The surface this binder covers on an Xcc1710-like domain-containing protein is a patch of helix, loop and strand, where hydrophobic side chains lie among charged ones. The binder is a nanobody, whose three loops, CDR1 to CDR3, all reach the patch. Nothing here has been measured: every structure and every effect on binding is a computed prediction.

Target sequence: MSLQLQTDSGQKLFTGHGEGYVSVNTHRYRQPIVVMAAEVRTDWPATDFAALTSAHFEYFLALQPEVLLLGTGARQQFAHPELYRELIKARIGIEFMDTPAACRTYNILVAEDRKVVAAVLI

Starting nanobody: QVQLVESGGGLVQSGDSLRLSCTASGRLSRFLAVGWYRQAPGKRRELVADIVLFGEDEYADSVKGRFTISRDNTKDTVYLQMNSLKPEDTAVYYCNAMIFNRAGNYWGKGTQVTVSS

Modelled complex:
């Protein structure tokens, strides 16, 4: 009933995940996405973890996150810091984790009013 | 849980030197970047010097040739050697670090440097 409008105040939250997808609010996504409180973006050109380039990390410079979470898919994987040295220079920290963990951590940090961006691979 | 503790600040005269230290409670070998920032009253916090993994050390133009940043991984400590100090260097100096696979930045509480003429 219908005062759930506080839960729909425009804040984007992960609401599910499974084989080959994640859900944000009422939408299911079967492609990599970038999620922040105000919006979901589908224009991040990443495909899978092995194909990540420095340009894929530089995408986040314009977003100026306090916290950047990178969901690496079914397993946690780590990129070499040289690939994201421009984020390091800008003092944008990044945390790699499996995608289900990134979804849960994002929701916690948004609830704490942190400026968090979650970039998740499927 | 990384803590950064600055020391070495104080009151000195123009032309003097000071050496600031920042000791980390974790291993410096895990740091992606460490550095010094400063904030004078009424001004924004500004970069003074830093060491970035896979990059050259960086200095603010106003301190080049006078300040030197260095690190000692065996003591988990970063130093800022400050020579030829000027009244314009008066500020609170903060240590900052980024650590591999930890979101966010770590800041010390700061140490006051006051340079009288």

Residues are numbered sequentially along each chain, without an antibody numbering scheme. At the outset, the nanobody's Asp50 forms a salt bridge with target Arg91, and its Asn96 and Asn105 hydrogen-bond to the same residue. Its Leu32, Val52, Phe54, Met98 and Phe100 cover the region around target Pro81 and Ile88. Each round mutates the incumbent, the best design so far, and is judged against it. All mutations are in the nanobody.

Given A33L and F100L, the first variant is expected to bind less well than the incumbent. Ala33 in CDR1 only grazes target Ile88 and Arg91, while Phe100 in CDR3 rests on target Phe78 and Pro81. The variant has no reliable pose, so crowding at 33 cannot be distinguished from lost aromatic packing at 100.

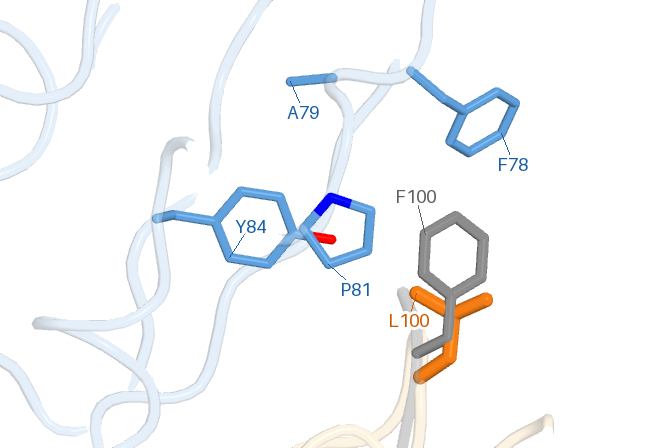
F100L beside target Phe78, Pro81 and Tyr84, with the old side chain gray, the new one orange and target residues blue. The close-ups each come from a single predicted structure, whose polar contacts are dashed; the description keeps to bonds found in a majority of the models.

In round two, R102L is a predicted setback. Arg102 in CDR3 brushes target Gly93, Ile94 and Glu95, and with leucine the complex cannot be modelled confidently. A hydrophobic side chain may suit the nearby glutamate poorly in this pose.

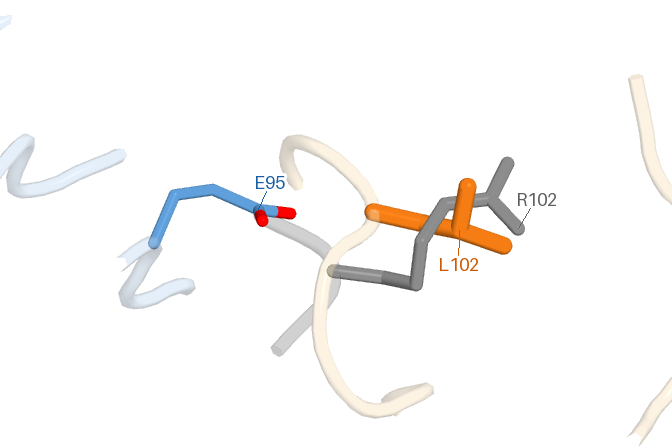
R102L near target Glu95.

For R102Q, the computed call is no difference. Glutamine stays lightly against target Gly93 and Ile94, though the backbone hydrogen bond from nanobody Ala103 to target Glu95 disappears. The positive charge thus seems dispensable, and the starting design stays.

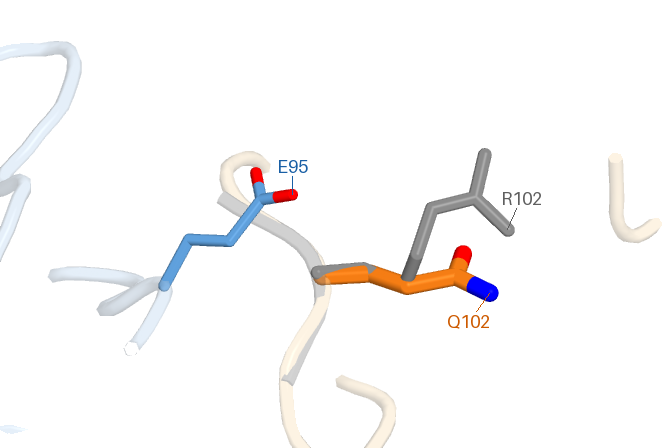
R102Q near target Glu95.

Together, N96E and F100T neither help nor hurt predicted binding. In CDR3, Glu96 turns a hydrogen bond with target Arg91 into a salt bridge, while the small Thr100 gives up the packing on target Phe78 and Pro81 and just reaches Tyr84. A gain and a loss may cancel. Neither mutation is kept.

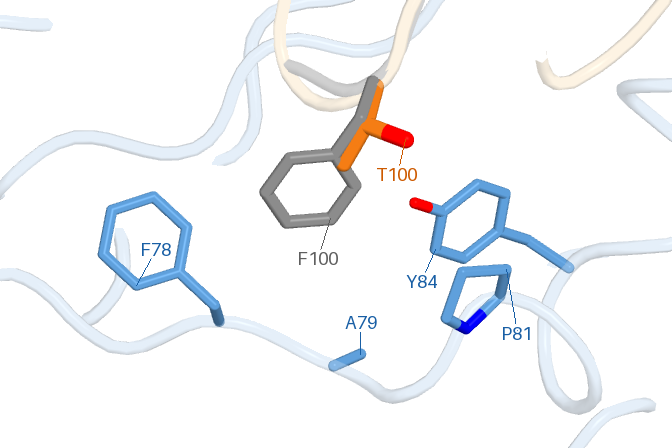
F100T with target Phe78, Pro81 and Tyr84.

With L32V and M98E, the variant is expected to fall far short of the incumbent. Leu32 in CDR1 lies on target Pro81 and Ile88, and Met98 in CDR3 on Ile88 and Arg91. No credible pose remains. Shortening one side chain and charging the other plausibly undermines the hydrophobic cover of Ile88.

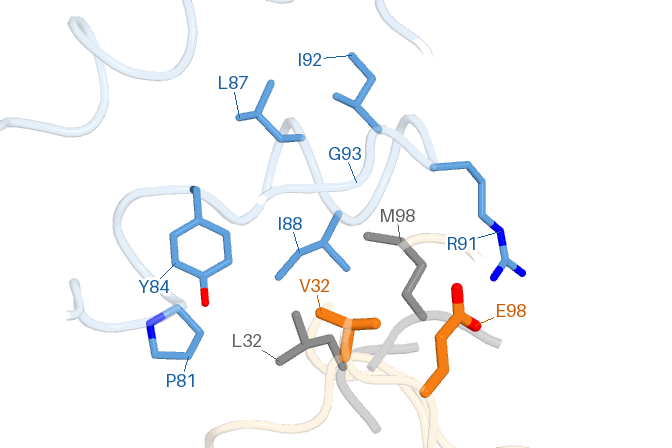
L32V and M98E among target Pro81, Ile88 and Arg91.

F54L also amounts to a modelled setback. The ring of Phe54 in CDR2 spans target His80, Pro81 and Glu82, and the leucine variant finds no dependable pose. This single change suggests that the site favors a broad, flat side chain.

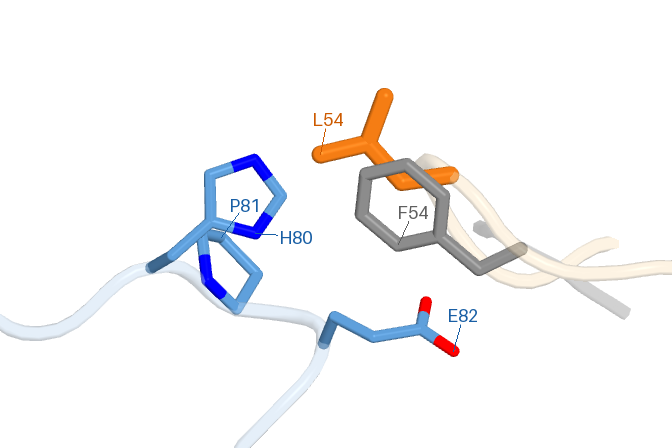
F54L against target His80, Pro81 and Glu82.

On M98L, the predicted verdict is far better. Leucine keeps methionine's contacts with target Ile88 and Arg91 and adds Ile92 and Gly93, while nanobody Ala33 settles against Arg91. A branched, less flexible hydrophobe probably fits this spot more snugly. The variant becomes the incumbent.

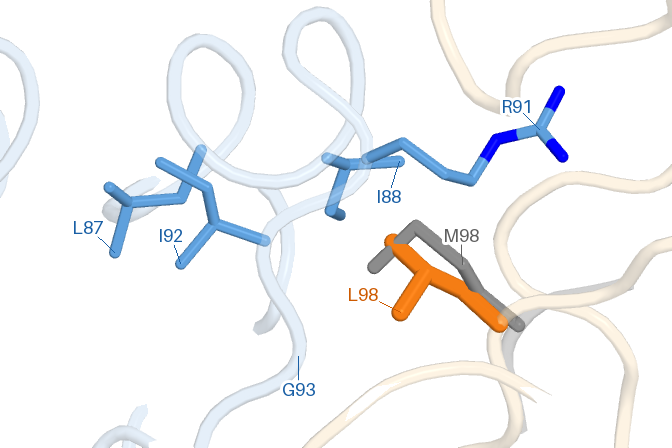
M98L with target Ile88, Arg91, Ile92 and Gly93.

Combining G35W with N101V badly hurts computed binding. Gly35 in CDR1 sits at the fringe of target Arg91, where tryptophan may find no room. Asn101 in CDR3 touches target Phe78 and Glu95 and hydrogen-bonds to the backbone of Phe96, which a valine side chain cannot do. With the new pose uncertain, either could be responsible.

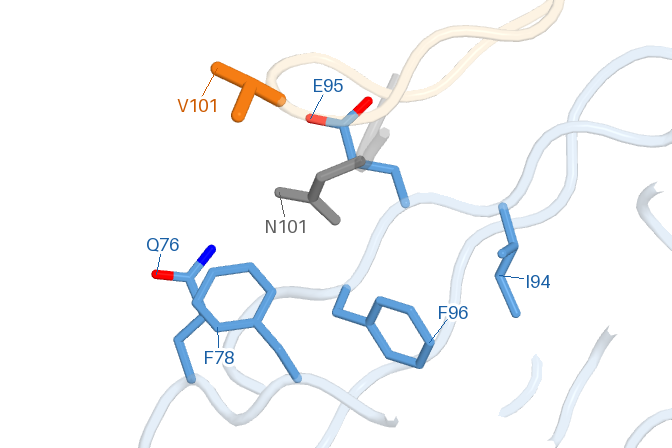
N101V, laid onto the earlier design's pose, near target Phe78, Glu95 and Phe96.

Given V52I, R102I and A103Y, binding is expected to lag far behind the incumbent's. The pose shifts: Ile52 in CDR2 meets target Lys89, Ile102 lies on target Glu95, Thr105 and Leu109, and Tyr103 reaches target Arg114, giving up alanine's contacts with Val67 and Glu95. Nanobody Leu32 leaves target Pro81, and nanobody Phe54 leaves Glu82. The new contacts may not repay the old.

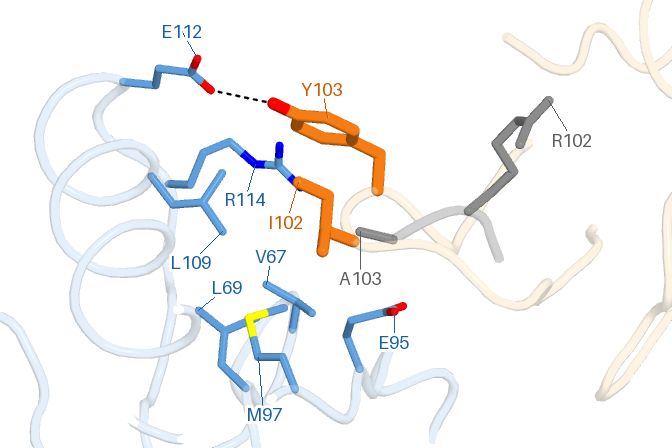
R102I and A103Y, with the old binder laid onto the new pose, near target Glu95, Leu109 and Arg114.

The trio V34M, A97V and L98Y is a predicted step back. Met34 in CDR1 and Val97 in CDR3 make little or no contact. Tyr98 keeps leucine's partners and adds hydrogen bonds to the backbone of target Ile92 and Ile94, but the nanobody's Phe54 and Phe100 both lose target Pro81. The larger ring may be displacing its neighbors, though it is not tested alone.

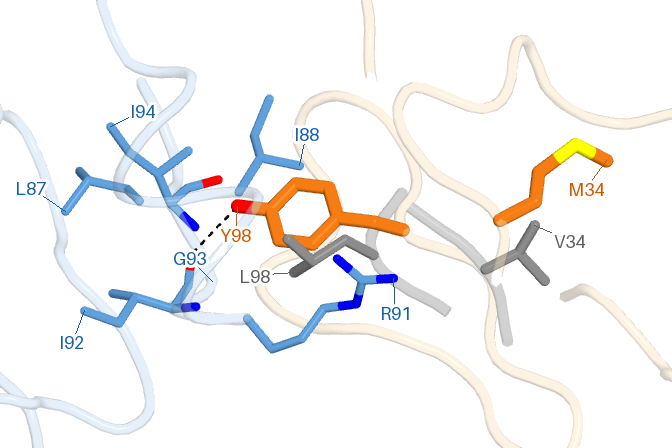
L98Y and V34M with target Ile88, Arg91, Ile92 and Ile94.

For F100L with N105Q, the computed call is better, and both are carried forward. Leu100 only skims target Pro81 and Tyr84, and Gln105 in CDR3 keeps the hydrogen bond to the backbone of target Arg91 but loses the packing there. Nanobody Asn101 also loses its bond to target Phe96. These contacts do not explain the gain, but leucine is evidently tolerated at 100, casting suspicion on A33L in round one.

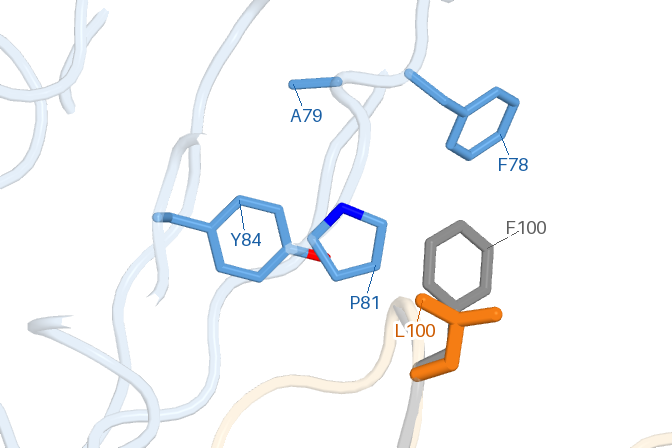
F100L near target Phe78, Pro81 and Tyr84.

E58I, R102I and A103Y together help predicted binding and join the incumbent. The pose shifts, and Ile58 in CDR2 packs against target Lys89, where glutamate had no stable contact. Ile102 lies on target Glu95 and Leu109, its backbone hydrogen-bonding to Arg114, which Tyr103 grazes. The nanobody's Leu32, Leu53 and Phe54 gain target Tyr84, Pro81 and His80, respectively. The same CDR3 pair fared badly in round nine, so its value appears to depend on the surrounding residues.

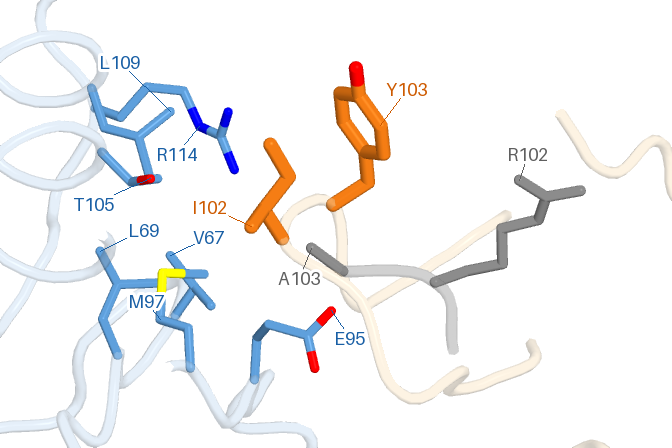
R102I and A103Y, with the old binder laid onto the new pose, among target Glu95, Thr105, Leu109 and Arg114.

Carrying V52I and G104P, the next variant is expected to surpass the incumbent, and it takes over. Ile52 retains valine's contacts with target Arg85, Ile88 and Lys89. Pro104 in CDR3 packs on target Val67 and Gly93, where glycine hardly made contact, and nanobody Tyr103 gains a hydrogen bond to target Glu112. Proline may both fill space and stiffen the loop, although the credit cannot be divided between the mutations.

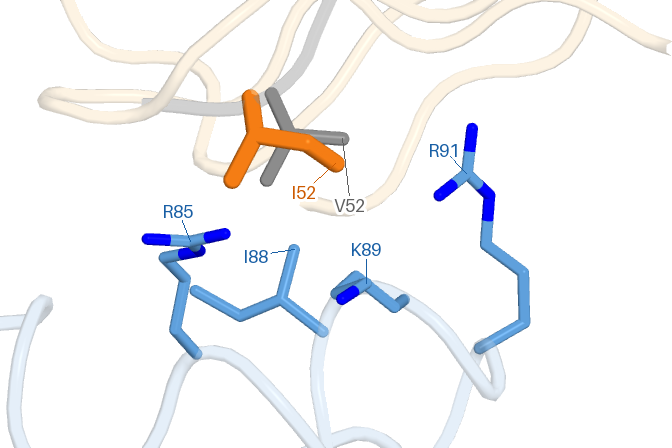
V52I with target Arg85, Ile88 and Lys89.

I99V is computed to be a neutral change and is not kept. Neither side chain at this CDR3 position holds a steady contact with the target, which probably explains why trimming it matters little.

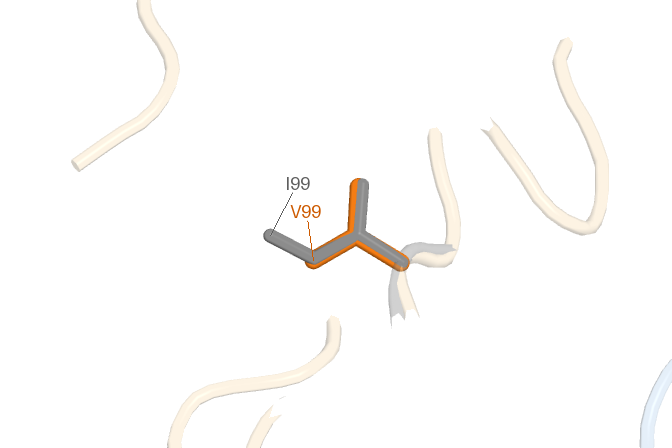
I99V, with no target residue close enough to be drawn.

For D50Y with P104R, the predicted call is far worse. Tyrosine removes the charge behind CDR2's salt bridge to target Arg91. Arginine replaces the compact proline on target Val67 and Gly93 with a long, charged chain. No trustworthy pose emerges, and either change could account for that.

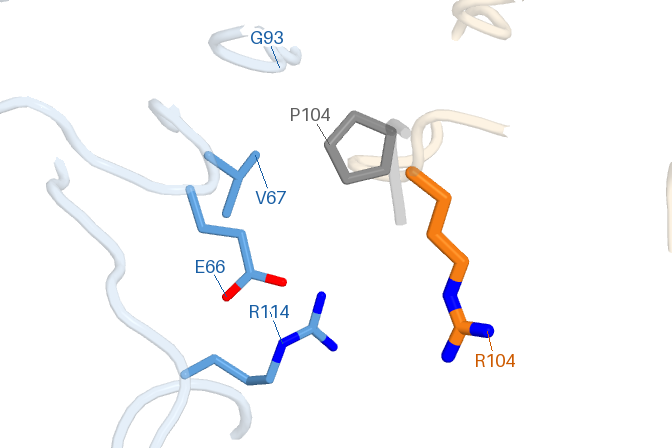
P104R near target Glu66, Val67, Gly93 and Arg114.

G55D and N101G leave modelled binding about where it was, so the incumbent stands. Asp55 in CDR2 forms salt bridges with target Arg85 and Lys89, and Gly101 makes a backbone hydrogen bond with target Ile94. However, the nanobody's Ile52, Leu100 and Ile102 lose packing on target Arg85, Glu95 and Thr105, respectively, perhaps offsetting the polar gains.

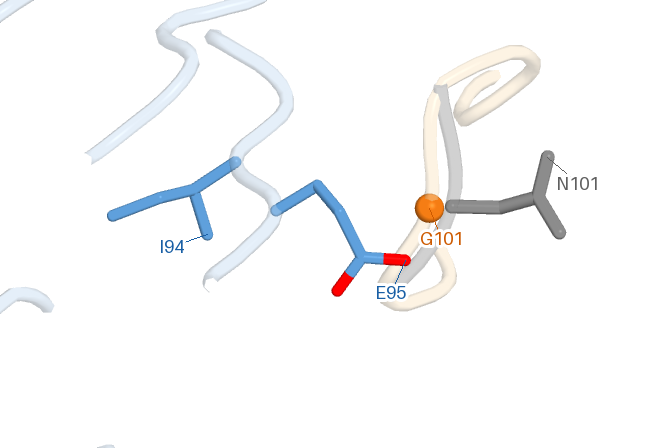
N101G beside target Ile94 and Glu95.

With F54Y and L98F, the variant is expected to bind far less well than the incumbent. Tyr54 adds target Glu82 and a backbone hydrogen bond to Arg85, and Phe98 adds target Gly93. Meanwhile the nanobody's Leu32, Leu100 and Ile102 lose target Tyr84, Glu95 and Thr105, though other contacts form. These exchanges hardly explain so large a drop, but an aromatic at 98 again accompanies a loss.

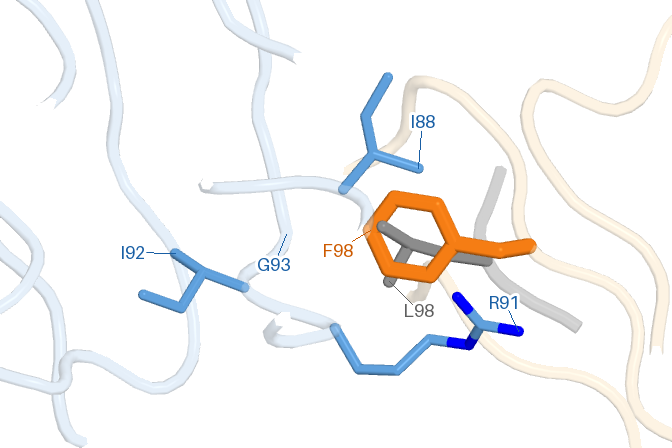
L98F with target Ile88, Arg91, Ile92 and Gly93.

The best design overall comes from round thirteen and carries V52I, E58I, M98L, F100L, R102I, A103Y, G104P and N105Q. It has a confidently modelled interface and is predicted to bind far better than the starting nanobody.

Final nanobody: QVQLVESGGGLVQSGDSLRLSCTASGRLSRFLAVGWYRQAPGKRRELVADIILFGEDIYADSVKGRFTISRDNTKDTVYLQMNSLKPEDTAVYYCNALILNIYPQYWGKGTQVTVSS

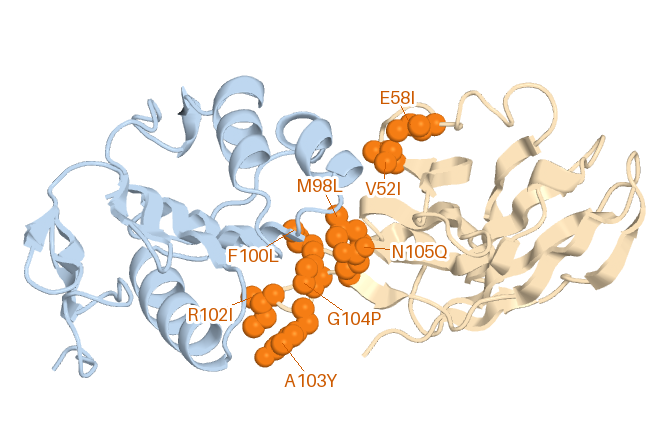
The whole final complex, with the target pale blue, the binder pale orange and side chains that differ from the start as orange spheres.

The predictions favor a binder that covers target Ile88 with aliphatic side chains and meets target Arg91 with polar ones. Nanobody Leu98 is the best-supported choice, joined on Ile88 by Leu32 and Ile52, while Asp50 and Asn96 engage the arginine. Toward one side, the binder's Phe54 lies on target His80 and Pro81, and its Ile58 on Lys89. Along CDR3, the favored combination sets Leu100 on target Phe78 and the Ile94 to Phe96 strand, Ile102 on Thr105 and Leu109, Tyr103 by Glu112 and Arg114, and Pro104 on Val67 and Gly93.

The predictions disfavor leucine at binder position 54, or at 102 in the starting design. With less certainty, since these changes came in combinations, they disfavor glutamate or aromatics at 98, bulk at 33 or 35, and the loss of Asp50 or Pro104. Extra salt bridges and hydrogen bonds bring no predicted gain in several variants that also give up packing, so the existing hydrophobic fit is worth protecting first.